User: The target is the molybdopterin synthase sulfur carrier subunit from a Chloroflexota bacterium: MHDADSNEKVVVYLPAHMRGQAADRSEVFAEPGSLMDIIMSVVQQFPDLESDLLRGIQERDIAIAIDELITENDPTTQVKAGSEIRLLPAIAGG

The starting binder is a nanobody: QVQLVESGGGLVQAGGSLRLSCTASGYDGIFPYMAWYRQAPGKERELVAAITDDRIPMYADSVKGRFTISRDNTKNTVSLQMDSLKPEDTAVYYCNADAASDSGYSSDDFWGQGTQVTVSS

This is the structural model for those sequences.
Amino acid sequence: MHDADSNEKVVVYLPAHMRGQAADRSEVFAEPGSLMDIIMSVVQQFPDLESDLLRGIQERDIAIAIDELITENDPTTQVKAGSEIRLLPAIAGG
Amino acid sequence: QVQLVESGGGLVQAGGSLRLSCTASGYDGIFPYMAWYRQAPGKERELVAAITDDRIPMYADSVKGRFTISRDNTKNTVSLQMDSLKPEDTAVYYCNADAASDSGYSSDDFWGQGTQVTVSS
């Protein structure tokens, strides 16, 4: 049985261009739940992220990977404890 | 000046394999991530796979299980092993790397010129 010290939470890895708005943190922890709840938890912890993060997800300038799967930005997606979310700058072709 | 150069594209029959490679030059550091995108004629560019500097891979659902991304940080090289190729994988494949500024408010995007992959039935 592996150590469970981060198994109860979800870790969110911020894109590099947004880390200055999160006190230079590359990672932020949130409770498991819907993708929307997790994103709002990140915003609550670092309010300066709100406009760039929400706009980037809504406009698909940020891609979201959950555990190793690049997914659609469906706000109702359920994310389990122990999962990793990676937020990637996405450069959509025209 | 940073340049990304792709290689390994070509024509292959369905069910075949190709390995793409991309090497960055002119960058003194390790990119936080590198990625492969693809664009088929008349379609939008889509993210296919990405890999972090500590080698955590990420894949689009359409390629998971068939494609494998890897990187060599000492050579600034990212590779995409493409197996079980299908005609719908036909596209120009682009290498991408991104580095944020120290301020955390902007980033530099780097793109290769692309390499054509054509999968015939």

How does it sit?

Model: Every pose and binding outcome here is computed, not measured. Numbering is sequential along each chain, without an antibody scheme.

The binder's CDR2 lies along the target's E68 to I70 loop and neighboring strands. Binder Y33 meets target P89, CDR3 reaches target A16, H17, Q21, P89 and I91, and framework residues cover target L69, I70 and I91.

User: Is Y33I with P57H bad news for binding?

Model: Yes, predicted binding suffers badly. Y33 rests on target P89 and hydrogen-bonds to its backbone, while P57 touches target E68. Isoleucine cannot make that side-chain bond, but the variant has no reliable pose, and either mutation could be responsible.

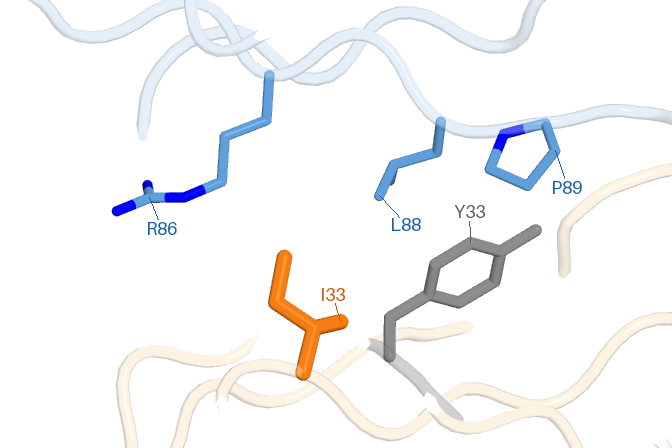
Y33I beside target R86, L88 and P89, with the old side chain gray, the new one orange and the target's residues blue. Each close-up shows one of several predicted models, with close polar atoms joined by dashes; the description keeps to bonds found in a majority of the models.

User: Any binding penalty from P57Y?

Model: Yes, a large predicted penalty. A compact proline against target E68 becomes a bulky aromatic, and the binder cannot be placed with confidence. Proline also restrains the backbone, which may matter for CDR2's shape.

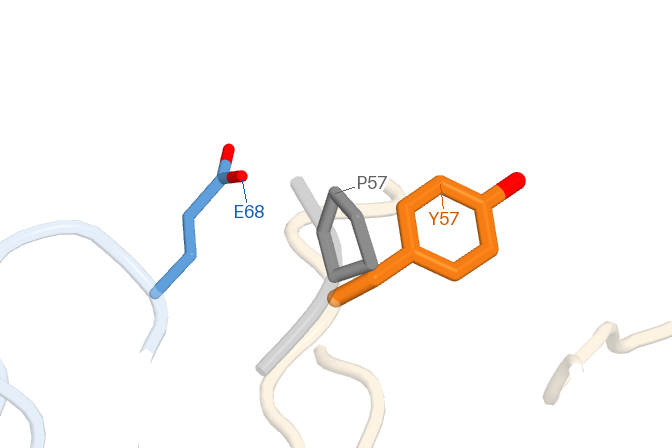
P57Y beside target E68.

User: What is the net effect of M58H?

Model: A large loss in predicted binding, with no dependable pose. M58 nestles among target A65, E68, I70, R86 and L88. That largely nonpolar pocket probably suits a flexible, greasy chain better than a polar ring.

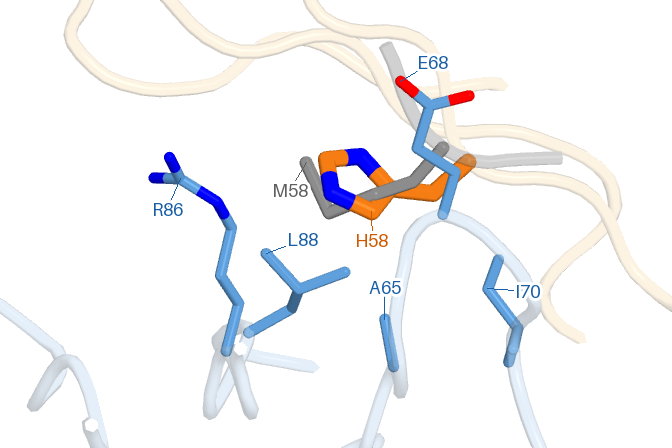
M58H among target A65, E68, I70, R86 and L88.

User: Is P57N bad news?

Model: Yes, binding is expected to suffer. Asparagine only grazes target E68, where proline sits snugly. A new salt bridge from binder E44 to target R60 does not make up the difference.

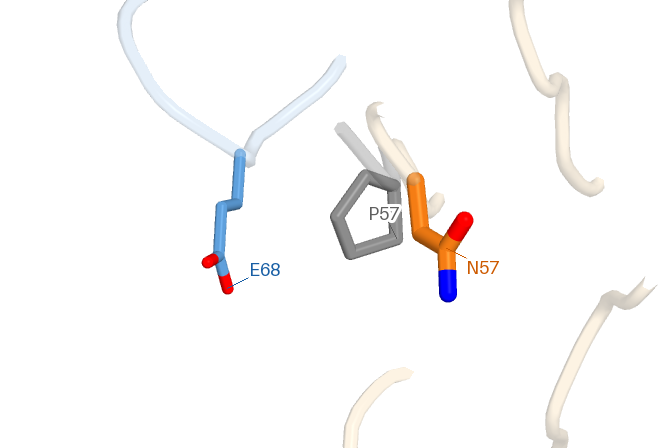
P57N beside target E68.

User: Any penalty from S106H?

Model: None is predicted, and no bonus either. Serine and histidine both just brush target H17, so the larger side chain finds little to do.

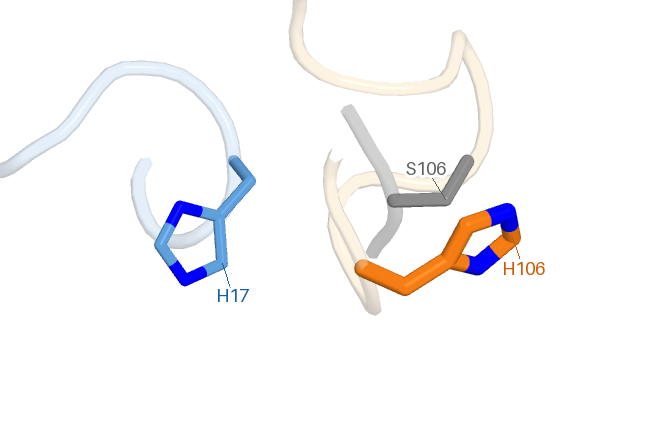
S106H near target H17.

User: What is the net effect of combining M58F, A100K and S106A?

Model: A large predicted loss, and the pose becomes uncertain. The mutations replace the pocket methionine, an alanine against target A16 and a serine skimming target H17. A rigid ring at 58 is a plausible cause, given M58H, but it is not isolated here.

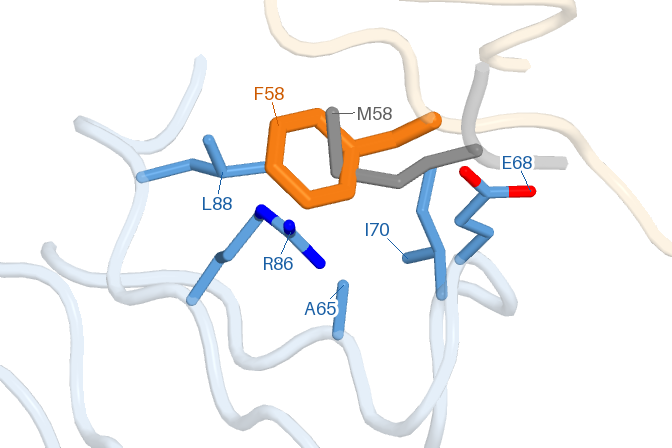
M58F among target A65, E68, I70, R86 and L88.

User: Is P57L bad news for binding?

Model: Yes, predicted binding falls steeply, leaving no trustworthy pose. Aromatic, polar and aliphatic replacements all fare worse, suggesting that proline's backbone constraint matters more than its contact with target E68.

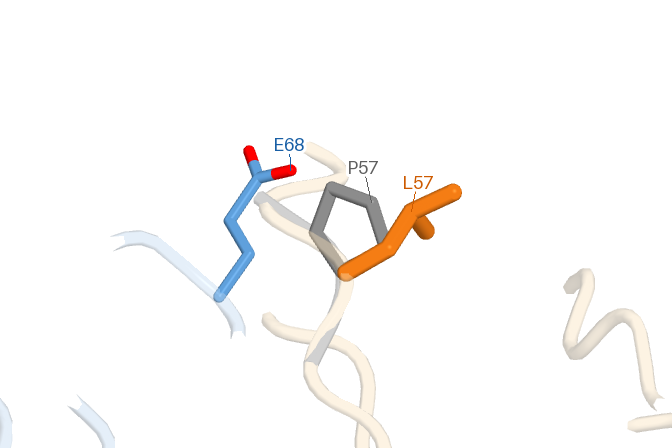
P57L beside target E68.

User: Any penalty from M58R with S107A?

Model: Yes, a heavy predicted one, with no convincing placement. Arginine would bring positive charge into the methionine's pocket near target R86, while alanine trims a side chain touching target H17. Their effects cannot be separated.

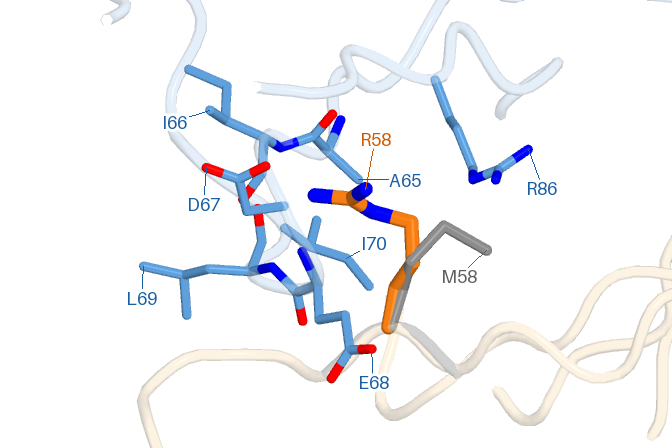
M58R laid onto the earlier design's pose, near target A65, E68, I70 and R86.

User: What does I56W do to binding overall?

Model: It gives a net predicted gain and becomes the running best. Isoleucine touches only target R86. Tryptophan keeps that contact, spreads over target D67 and E68, and hydrogen-bonds to the D67 backbone. Its broad ring and NH donor seem to suit this polar edge, even though binder P57 loses contact with target E68.

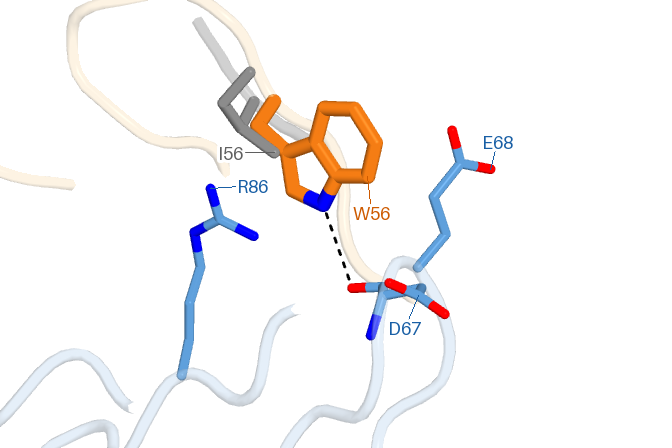
I56W beside target D67, E68 and R86.

User: Is Y33G bad news for that design?

Model: Yes, modelled binding suffers greatly. Glycine gives up the packing and hydrogen bond at target P89. Binder D98, A100 and Y105 also lose contacts with target P89, A16 and G20, respectively, so a side chain at 33 may help support CDR3.

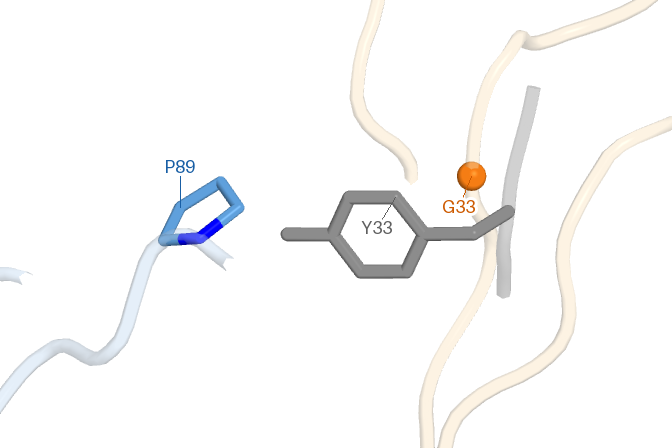
Y33G near target P89.

User: Any penalty from A100L with D109F?

Model: None; the prediction is a bonus, and both join the running best. L100 extends alanine's contact with target A16 to H17. Where aspartate hardly reaches target I91, F109 covers P89, A90 and I91, a nonpolar stretch that plausibly welcomes a ring. Binder S107 gains a hydrogen bond to target H17 and binder Y33 reaches target L88, although hydrogen bonds to the target's P89 and G20 backbones disappear. Neither mutation can be credited alone.

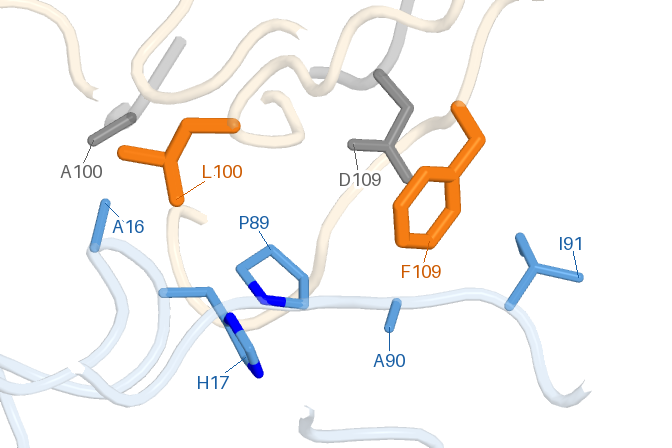
D109F and A100L beside target A16, H17, P89, A90 and I91.

User: What is the net effect when the running best takes M58Y?

Model: A large predicted loss. Tyrosine keeps the pocket contacts, adds target D67 and hydrogen-bonds to target R86, while binder K64 forms a salt bridge with target E68. However, binder W56 loses its hold on target D67 and E68. The ring apparently fits at its neighbor's expense.

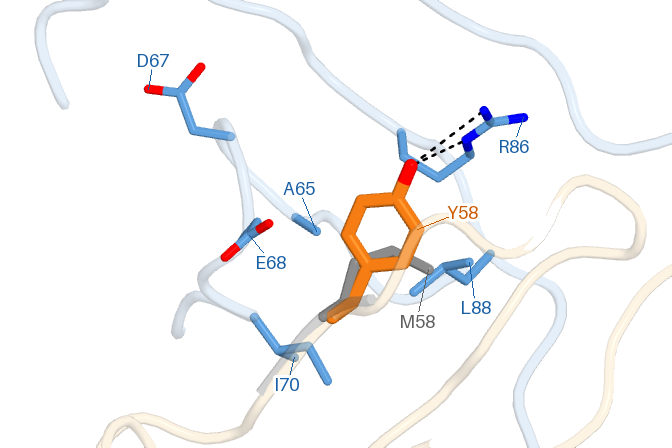
M58Y among target A65, D67, E68, I70, R86 and L88.

User: Are Y33D, T52Y and S107G together bad news?

Model: Yes, predicted binding drops sharply. D33 trades contact with target L88 and P89 for a salt bridge to target R19. Y52 goes well beyond threonine's light touch on target R86, reaching L88 and bonding to the Y13 and L14 backbones. G107 lets go of target H17 and P89. Binder W56 loses target D67, and binder Y37 switches its hydrogen bond from target I91 to P89. The interface seems to shift, and the new bonds do not compensate.

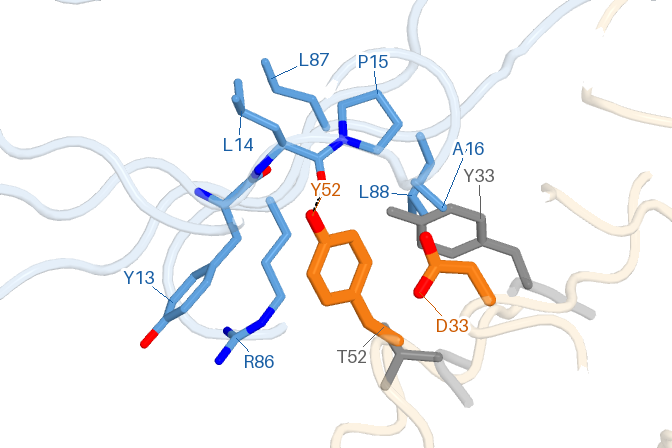
Y33D and T52Y near target Y13, L14, R86 and L88.

User: Any penalty from D98E?

Model: None predicted, and no bonus. Both acids lie against target P89. Binder Y33 regains its hydrogen bond to that residue's backbone, without a clear benefit, so the mutation is not kept.

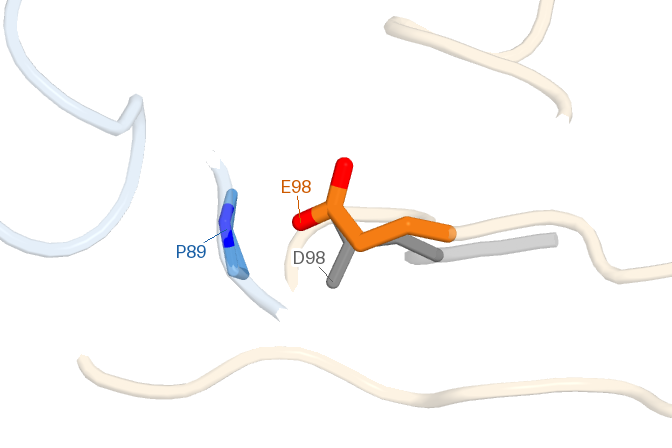
D98E beside target P89.

User: What is the net effect of P32T, Y33L and D98N?

Model: A net gain in predicted binding, and all three enter the running best. T32 brushes target A16, where proline has no lasting contact. L33 keeps target L88 but leaves P89, and N98 stays against target P89. Removing a charge beside that nonpolar ring may help, but the contacts do not clearly explain the gain or assign it to one mutation.

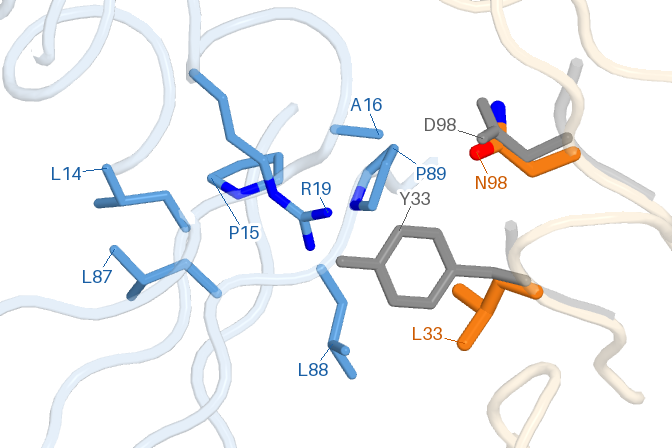
Y33L and D98N near target A16, L88 and P89.

User: Is L100K with S107T bad news?

Model: No, the prediction is neutral, and the running best stands. Lysine touches target A16 and H17 as leucine does, perhaps through its hydrocarbon stem. Threonine preserves the hydrogen bond to target H17 and picks up target P89, which binder N98 releases.

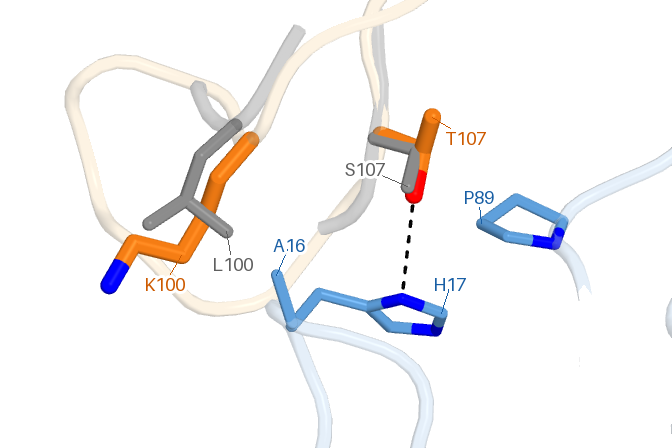
L100K and S107T beside target A16, H17 and P89.

User: Any penalty from A50K, N98L and S106N?

Model: Yes, a large predicted penalty, with no reliable pose. A50 lies just within reach of target I70, N98 meets target P89, and S106 skims target H17. A long, charged lysine may fit poorly near I70, though that cause is unproven.

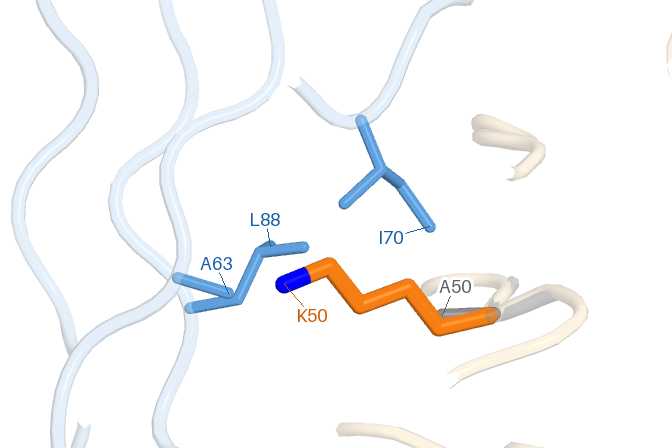
A50K laid onto the earlier design's pose, near target A63, I70 and L88.

User: Where do Y59P and F109P leave binding on balance?

Model: At a large predicted loss, with the pose unresolved. Y59 makes backbone-to-backbone hydrogen bonds with target E68 and I70, and proline lacks the NH such pairing uses. P109 also removes the aromatic cover over target P89 to I91. Either could be costly.

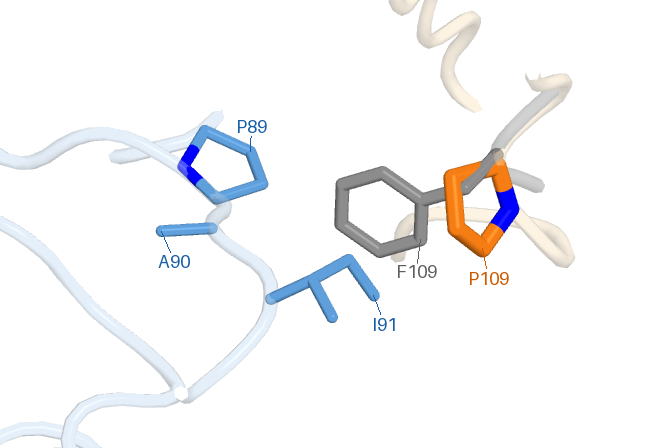
F109P laid onto the earlier design's pose, near target P89, A90 and I91.

User: Is L100Q with S107G bad news?

Model: Yes, binding is predicted to suffer. Glutamine stays against target A16 and hydrogen-bonds to its backbone, but leaves H17. Glycine also drops serine's hydrogen bond to target H17. Losing both holds on that histidine probably outweighs the new bond and binder L33's added contact with target P89.

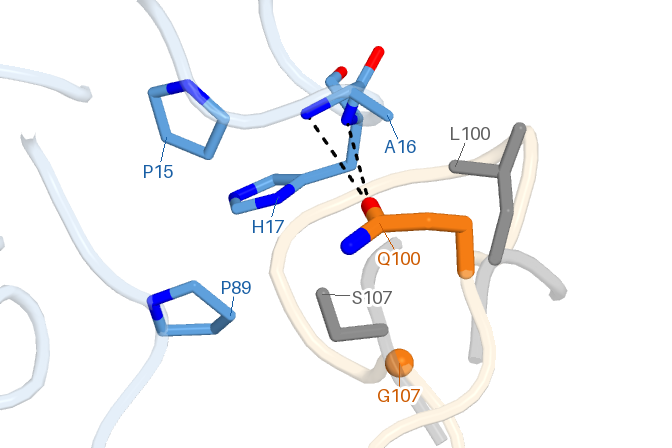
L100Q and S107G near target P15, A16, H17 and P89.

User: Which design is best overall?

Model: The one carrying P32T, Y33L, I56W, D98N, A100L and D109F. It has a confident modelled interface and is predicted to bind far better than the start.

Its sequence is: QVQLVESGGGLVQAGGSLRLSCTASGYDGIFTLMAWYRQAPGKERELVAAITDDRWPMYADSVKGRFTISRDNTKNTVSLQMDSLKPEDTAVYYCNANALSDSGYSSDFFWGQGTQVTVSS

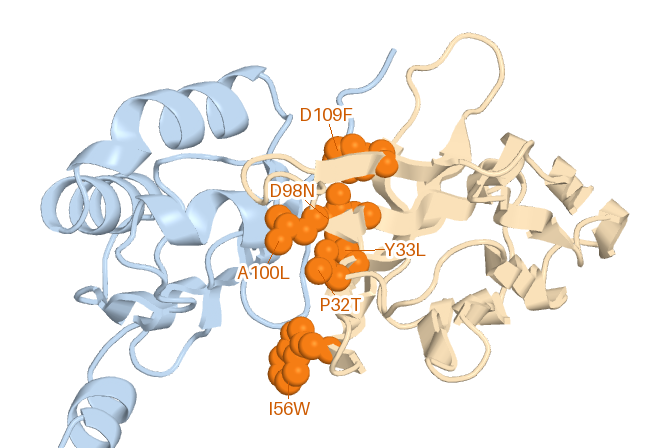
The whole final complex, with the target pale blue, the binder pale orange and side chains that differ from the start as orange spheres.

User: What does this target want from a binder?

Model: In CDR2, the predictions favor tryptophan at 56 against target D67, E68 and R86, proline at 57, and flexible methionine at 58 in the pocket by target A65, I70 and L88. Position 59 needs a backbone able to pair with target E68 and I70.

Along target L88 to I91, they favor mostly nonpolar cover from binder L33 and F109, with N98 alongside and framework Y37 and W111 on target I91. At target A16 and H17, they favor leucine or lysine at binder 100 and a small hydroxyl side chain at 107. Support for most of these choices comes from combined mutations.

They disfavor replacing P57, putting rings at 58, stripping 33 to glycine, and giving up target H17. Extra hydrogen bonds or salt bridges bring no predicted reward in the designs where these established contacts give way.